A nanobody against a Methanohalophilus TPR protein

The surface covered by the nanobody in this run was a largely helical face of a TPR repeat-containing protein from Methanohalophilus. It mixed aromatic and aliphatic side chains with polar ones and took in a loop bearing both hydrophobic and acidic residues.

Target sequence: MEGMAAEKWFQLGFHAEYPEDKIRCYSRVLEVEKDSLIWDNEAIALVWTNKGIAHSDLTEYQEAIRCFDHALELDGNNPDIWYNRGIVYS

Starting nanobody: QVQLQESGGGLVQPGGSLRLSCAASGRTERIYFWSWFRQAPGKEREFVATANWRGDSVFYADSVQGRFTVSRDNAKNTVYLQMNSLKPEDTAVYYCAIFRSSSRGSFEEYWGQGTQVTVSS

Predicted starting complex, target first:
């Protein structure tokens, strides 16, 4: 899974069956994109959001909140991110 | 639902140029990426290039870097792949793909039907 463009890592994570695999792939997207200009802030926020959802599916709620907070730093008025964050507390 | 239509493929000699177009129609809001992929006979589909939706950042596969250029026409919902210095190994069906968001942070992907590029003497 090395040497691939960030969007291939995202596609692998998106289609992965298990949340652990999703988290690994999304983390690679975020790592690759920190030195890249391809993905804008809103797209990176969406990657953080999907990673947070995967953590929530594993009942890793503190990690999920950290992911959603990263997403909100990039896209702070996005109601979908706030919704996902709110579900963790319910 | 999004429909993608590629065009501009054809037969060209080595060293030649082609410009592919990918036009999107249907629900085109919230597209984040436009990507080009290609598949040669008997081979796996391979990545060619990706651009963000504004077209101001583009990432290219090493095999095409410096020869291929992606551009956008936002008014036409169309992305282009300018292919210069074409080589026989560039022969493939070229596919356009887009990735858009839906509510709740998920991505949706859509693919075109492909356009044939043949580089031969």
């Amino acid at each position: 899974m090395e040497g691939m463009a960030a969007e291939k890592w995202f596609q692998l994570g998106f289609h992965a069956e298990y949340p652990e695999d999703k988290i690994r792939c999304y983390s690679r997207v975020l790592e690759v994109e920190k030195d890249s200009l391809i993905w804008d802030n809103e797209a990176i926020a969406l990657v953080w959001t999907n990673k947070g959802i995967a953590h929530s599916d594993l009942t890793e709620y503190q990690e999920a909140i950290r992911c959603f907070d990263h997403a909100l730093e990039l896209d702070g008025n996005n109601p979908d991110i706030w919704y996902n964050r709110g579900i963790v507390y319910s | 639902q999004v429909q993608l239509q590629e065009s501009g493929g054809g037969l060209v000699q080595p060293g030649g140029s082609l410009r592919l177009s990918c036009a999107a129609s249907g629900r085109t809001e919230r597209i984040y990426f436009w990507s080009w992929f290609r598949q040669a006979p008997g081979k796996e589909r391979e990545f060619v290039a990706t651009a963000n939706w504004r077209g101001d950042s583009v990432f290219y596969a090493d095999s095409v870097q410096g020869r291929f250029t992606v551009s956008r026409d936002n008014a036409k919902n169309t992305v282009y792949l300018q292919m210069n210095s074409l080589k026989p190994e560039d022969t493939a069906v070229y596919y356009c793909a887009i990735f858009r968001s839906s509510s709740r942070g998920s991505f949706e992907e859509y693919w075109g039907q492909g356009t044939q590029v043949t580089v031969s003497s």

Every structure and outcome here reflects how a prediction saw the interface, and none was measured at the bench. Residues are numbered sequentially along each chain, without an antibody numbering scheme. All substitutions were in the nanobody, and each mutant was built on and compared with the current lead. At first this was the starting sequence, which could not be placed on the target with confidence.

1. According to the structural model, F33D in CDR1 with G105S in CDR3 decreased binding. The pair exchanged an aromatic ring for a charge and gave a flexible glycine a side chain. Neither parent nor mutant docked convincingly, so no contact could explain the loss.

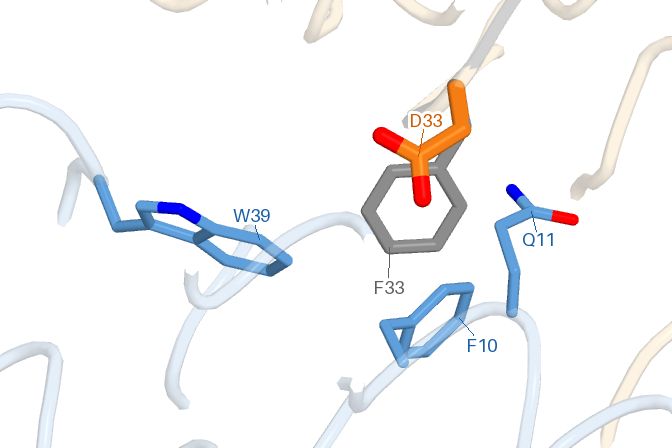
F33D near target F10, Q11 and W39, with the old binder overlaid on the new pose; the old side chain is gray, the new one orange and the target's residues blue. Dashes in these pictures mark polar contacts in a single prediction; only those that persist from model to model count as bonds in the text.

2. Upon F33L in CDR1 and F59W in CDR2, the complex was predicted to form about as readily as before. Both positions stayed hydrophobic, one shrinking and the other growing. The placement remained uncertain, and the starting sequence was retained.

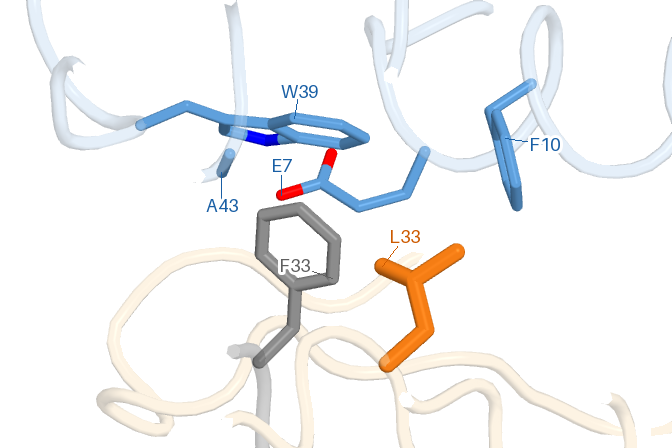
F33L with target E7, F10, W39 and A43.

3. With G105W and F107Y, both in CDR3, the predicted affinity seemed lower than that of the current lead. The loop acquired a bulky indole and a hydroxyl, but without a reliable binding mode I could not tell whether either was in the way.

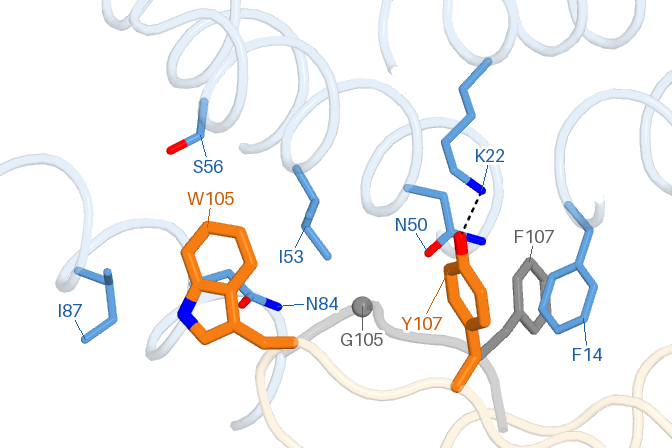
G105W and F107Y near target F14, N50, I53 and N84, with the old binder overlaid on the new pose.

4. The modelled interface for F33Y in CDR1 with S57W in CDR2 was likely worse than that of the current lead. The added aromatic bulk did not settle the nanobody in a definite orientation, and there were no dependable contacts to interpret.

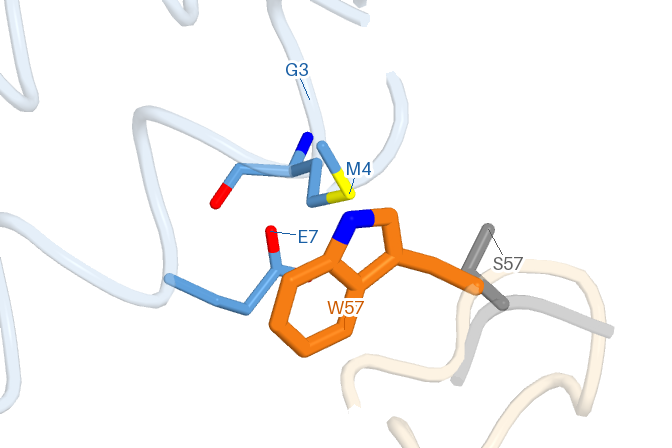
S57W near target G3, M4 and E7, with the old binder overlaid on the new pose.

5. Applied to the current lead, G55V in CDR2 and F99N in CDR3 strongly favored predicted binding. A well-defined complex appeared, with the nanobody's V55 against target D40 and its N99 against target F10. The smaller asparagine may have let CDR3 settle where phenylalanine could not, although this mutant did not separate the two substitutions. It became the current lead.

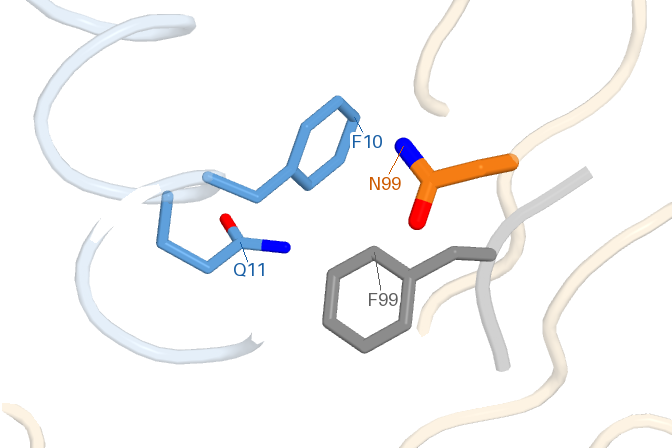
F99N with target F10 and Q11.

6. After T50H in CDR2 and F107V in CDR3, the predicted interface was plausibly much less stable. The nanobody's F107 had nestled among target F10, F14, L46 and V47, with its backbone hydrogen bonded to target N50. Valine touched F14, L46 and N50 but lost F10, V47 and the hydrogen bond, as though too short to fill the patch. Nanobody residue 50 also moved from target I38 to E7 and Q11, so the cost could have been shared. A new salt bridge from nanobody R30 to target D80 did not compensate.

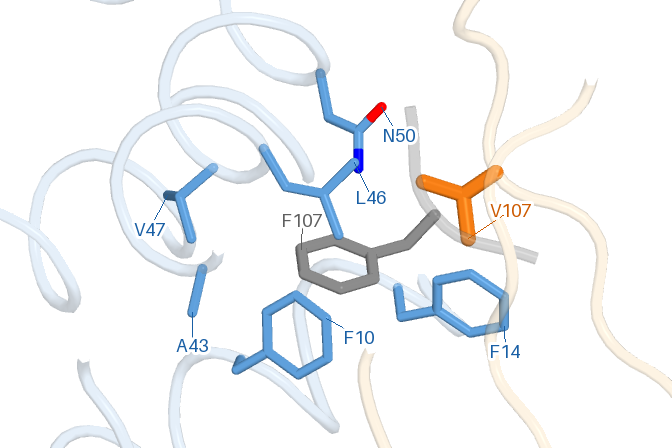
F107V with target F10, F14, L46, V47 and N50.

7. In the model, R54K in CDR2 with R104G in CDR3 decreased binding. The nanobody's K54 kept the arginine's salt bridges to target D40 and E42, and its G104 kept the backbone hydrogen bond to target N84, which needed no side chain. The contacts therefore left the decline unexplained.

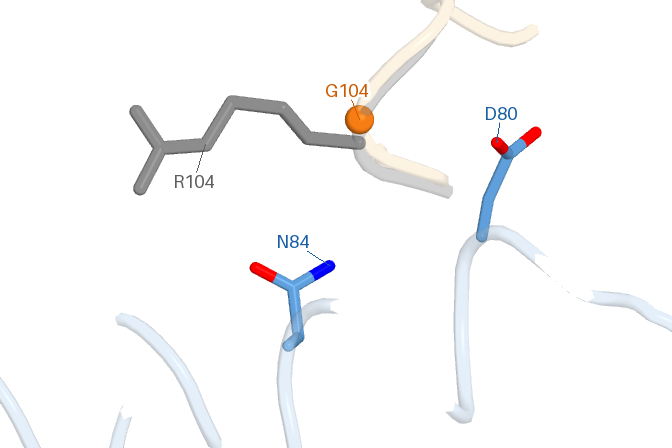
R104G with target D80 and N84.

8. Upon R104E and F107Q in CDR3, the complex was predicted to form far less readily. The nanobody's E104 lost the backbone bond to target N84 and only grazed Y83. Its Q107 retained just L46 of the target's hydrophobic patch, and its N99 came away from target F10. A polar amide was probably a poor replacement for the ring, and a negative charge near target D80 may have added to the trouble.

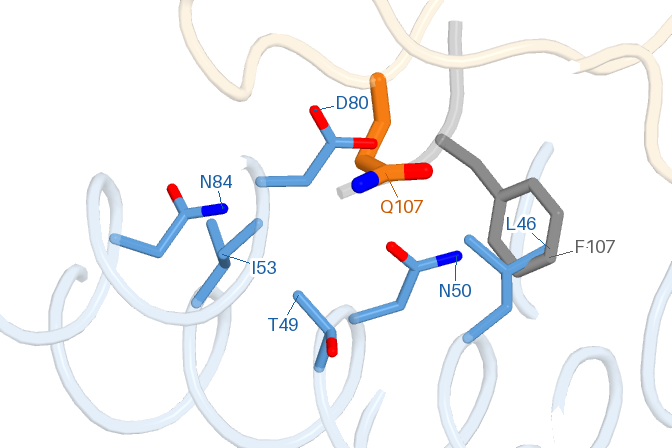
F107Q near target L46, T49, N50 and I53, with the old binder overlaid on the new pose.

9. With N99G and R104T in CDR3, the computed affinity appeared far below that of the current lead. The parent had set N99 against target F10 and bonded the backbone of R104 to target N84, whereas the mutant had no trustworthy placement at all. If asparagine had helped by making room, still more room was apparently no benefit, though the threonine could equally have been responsible.

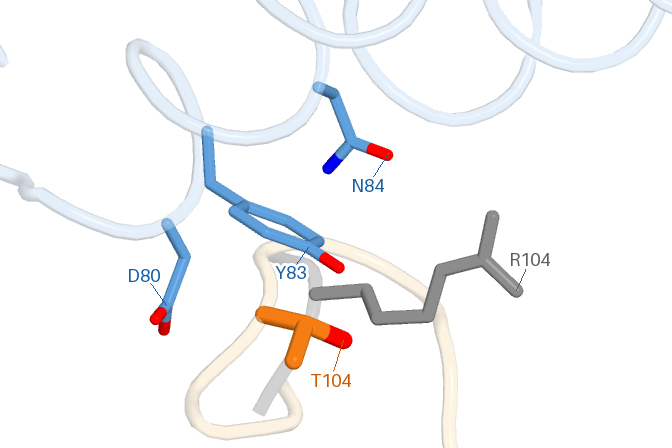
R104T with target D80, Y83 and N84.

10. The predicted interface for R54K alone was likely worse than that of the current lead. This time the CDR2 lysine found no lasting partner in place of arginine's salt bridges to target D40 and E42. Nanobody Y32 also left target E42, while nanobody F37 and T50 reached target H15 and Q11. Since lysine had kept the bridges in mutant 7, it seemed able to make them, but perhaps less reliably than arginine's broad guanidinium group.

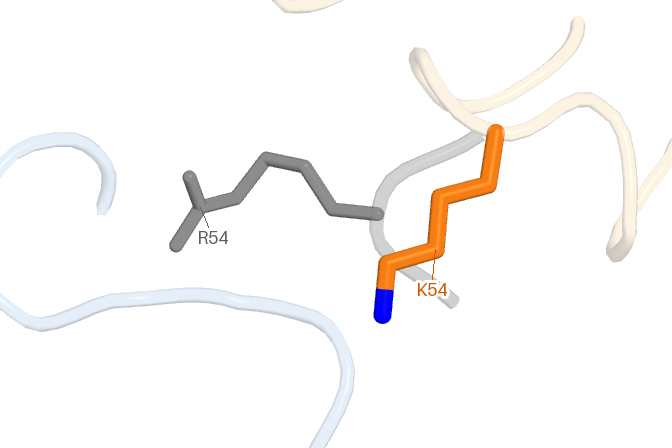
R54K, with the old binder overlaid on the new pose and no target residue close enough to draw.

11. Introduced into the current lead, F33M in CDR1 was roughly neutral for predicted binding. Phenylalanine had lain against target I38, W39 and A43; methionine kept W39 and picked up F10, while framework F37 of the nanobody met target H15. A flexible hydrophobic side chain could apparently stand in for the ring, but offered no advantage and was not carried forward.

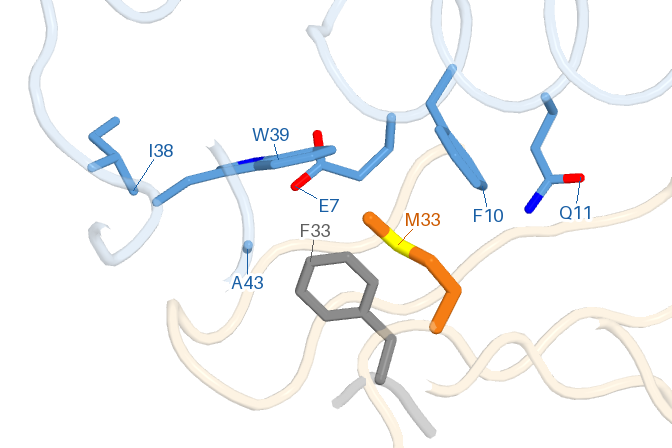
F33M with target F10, I38, W39 and A43.

12. Following Y32D in CDR1 and F107L in CDR3, the modelled interface was plausibly far less stable. The nanobody's Y32 had covered target E42, A43 and L46, and its F107 the adjoining hydrophobic patch. With both rings gone, the complex lost its defined arrangement. An aspartate beside target E42 would be expected to repel it, so I could not judge leucine on its own.

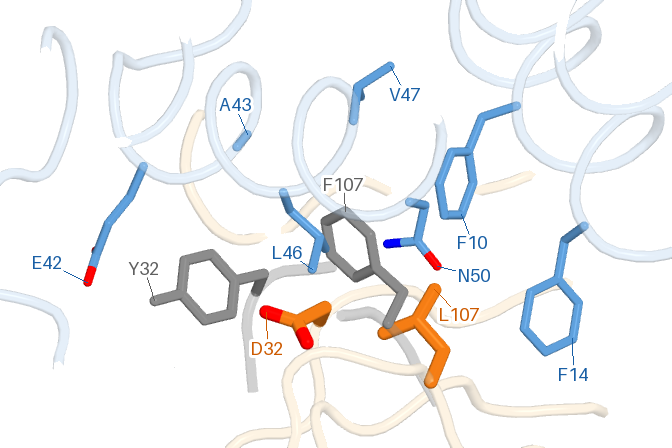
F107L and Y32D with target F10, F14, E42, A43, L46 and V47.

13. The structural model indicated that E108Q in CDR3 decreased binding. The glutamate had only brushed target F14, and the glutamine made no consistent contact. So marginal an interaction hardly explained the result; the charge may have mattered indirectly, perhaps through the loop's conformation.

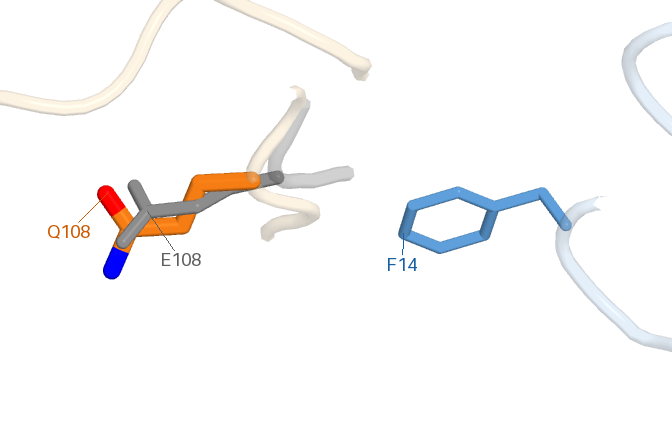
E108Q with target F14.

14. Upon Y32Q in CDR1, the complex was expected to form less readily. Of tyrosine's three target partners, E42, A43 and L46, glutamine kept only A43. Nanobody F37 and E109 gained contact with target H15, and nanobody S57 hydrogen bonded to target E7, without making up the difference. This single substitution suggested that the ring's broad surface was useful here.

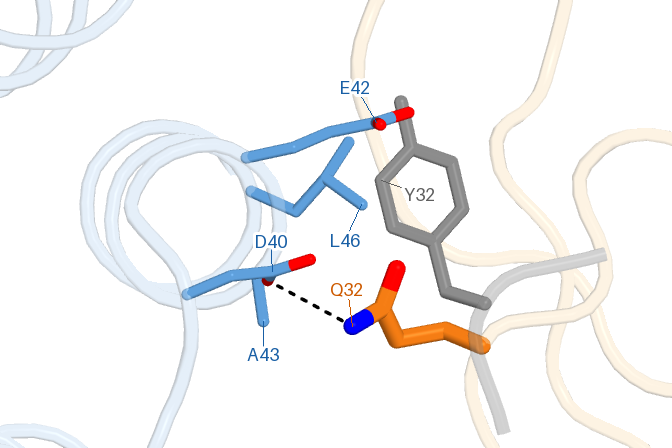
Y32Q with target D40, E42, A43 and L46.

15. For G105T in CDR3, the predicted affinity seemed much lower than that of the current lead. The glycine backbone had hydrogen bonded to target T49, whereas threonine held no stable contact. Nanobody R104 lost its bond to target N84, nanobody N99 left target F10, and nanobody F47 and F59 shifted toward the target's N terminus. I inferred that this turn needed glycine's small size or backbone freedom, consistent with the declines in the earlier pairs containing serine or tryptophan here.

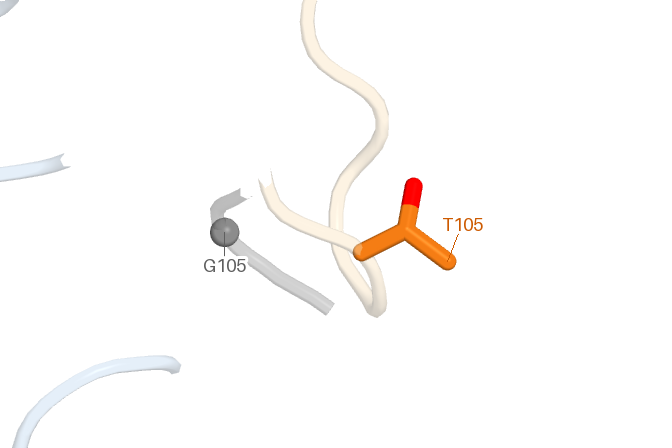
G105T, with the old binder overlaid on the new pose and no target residue close enough to draw.

16. The computed interface for S103Y with F107T, both in CDR3, was likely far worse than that of the current lead. At nanobody position 103, tyrosine merely skimmed target D80, as serine had. Threonine at 107 kept target F14 and L46 but lost F10, V47 and the backbone bond to N50, and nanobody N99 parted from target F10. The salt bridge from nanobody R30 to target D80 reappeared. The resemblance to mutant 6 pointed toward an underfilled patch, although position 107 was never changed alone.

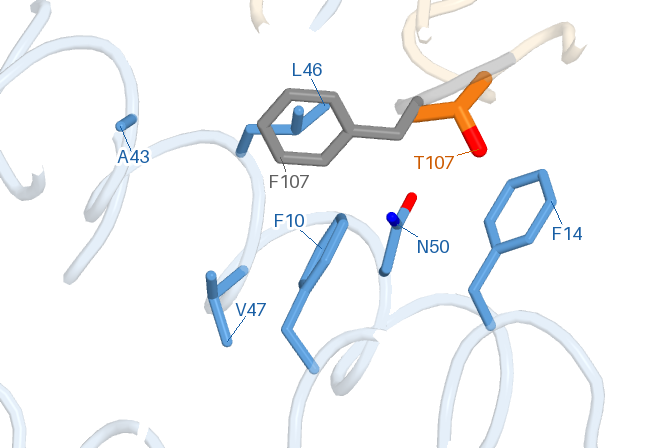
F107T with target F10, F14, L46, V47 and N50.

17. Applied together to the current lead, N52P and V55I in CDR2 favored predicted binding. Proline stayed against target I38 but gave up asparagine's hydrogen bonds to the I38 backbone and to D40. Isoleucine lay on target L37 and I38, where valine had met D40, and nanobody R54 lost its salt bridge to target E42. Elsewhere, nanobody F37 reached target H15, F47 leaned on target Q11, and T50 hydrogen bonded to Q11. A stiffer CDR2 may have seated the nanobody better against the target's first helix. Both substitutions went forward in the new lead.

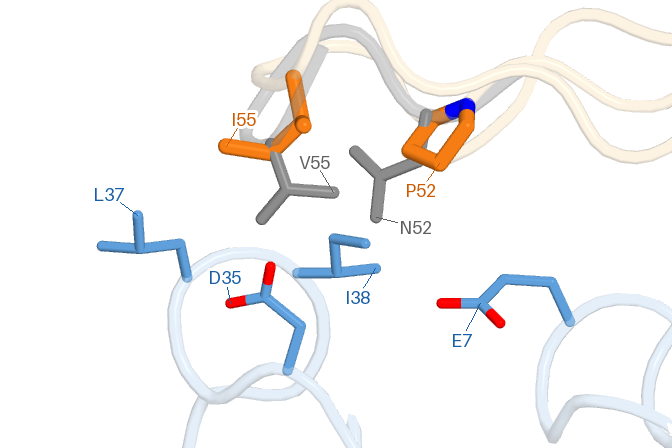
V55I and N52P near target E7, D35, L37 and I38, with the old binder overlaid on the new pose.

18. After I55G in CDR2, the predicted interface was plausibly more stable. The isoleucine's contacts with target L37 and I38 disappeared, and glycine made no persistent ones, so direct packing did not explain the gain. Glycine may have eased the turn following the nanobody's P52. This substitution restored the starting residue and was kept.

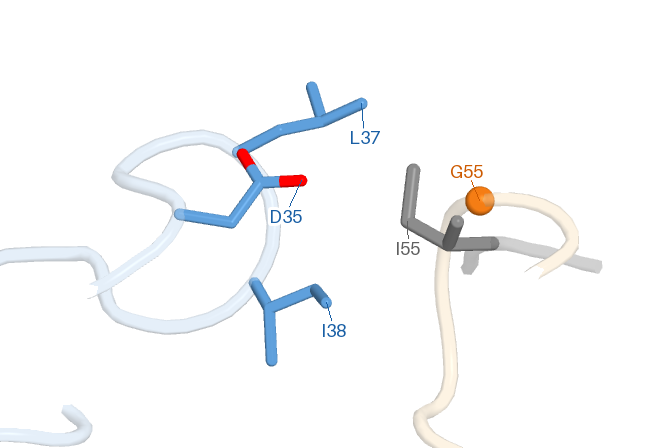
I55G with target D35, L37 and I38.

Mutant 18 was the best design overall, with a confidently modelled interface and far better predicted binding than the start. It differed from the starting nanobody only by N52P and F99N. The return to G55 suggested that these two had been the useful halves of their pairs, although neither was tested alone.

Final nanobody: QVQLQESGGGLVQPGGSLRLSCAASGRTERIYFWSWFRQAPGKEREFVATAPWRGDSVFYADSVQGRFTVSRDNAKNTVYLQMNSLKPEDTAVYYCAINRSSSRGSFEEYWGQGTQVTVSS

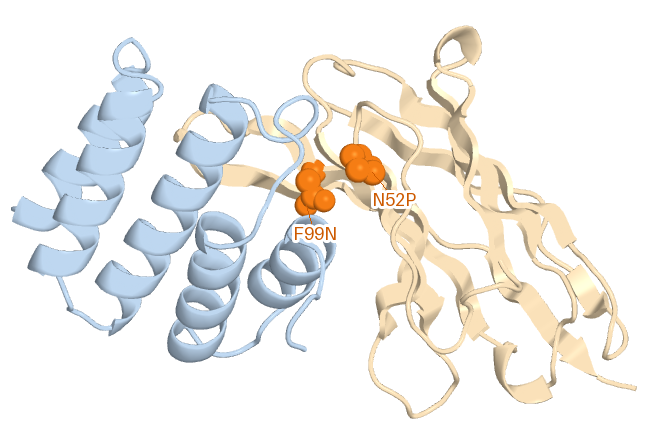
The final complex, with the target pale blue, the nanobody pale orange and the side chains that differ from the start as orange spheres.

Taken together, the predictions favored a CDR3 with phenylalanine at 107, spanning target F10, F14, L46, V47 and N50, and glycine at 105. The backbones of nanobody R104, G105 and F107 hydrogen bonded to target N84, T49 and N50, respectively. A modest polar side chain suited nanobody position 99, where the final asparagine rested on target F10 and bonded to Q11. That target glutamine also made hydrogen bonds with nanobody S35 and T50, while nanobody F37 and E109 engaged target H15.

In CDR1, the predictions favored tyrosine at 32, covering target E42, A43 and L46 and bonding to E42, and a hydrophobic residue at 33 against target F10 and W39. In CDR2, they favored proline at 52 against target E7 and I38, with glycine at 55. Arginine was preferred to lysine at 54, although in the final complex it held target L37 and its earlier salt bridges were gone; target E42 paired with nanobody R30 instead.

The changes to avoid, on these predictions, were a side chain at nanobody position 105, loss of the ring at 32, and even the conservative R54K and E108Q. Every mutant that replaced nanobody F107 also fared worse, though always alongside a second substitution. Additional contacts alone were a poor guide, since several weaker mutants gained some and the last improvement came from removing a side chain.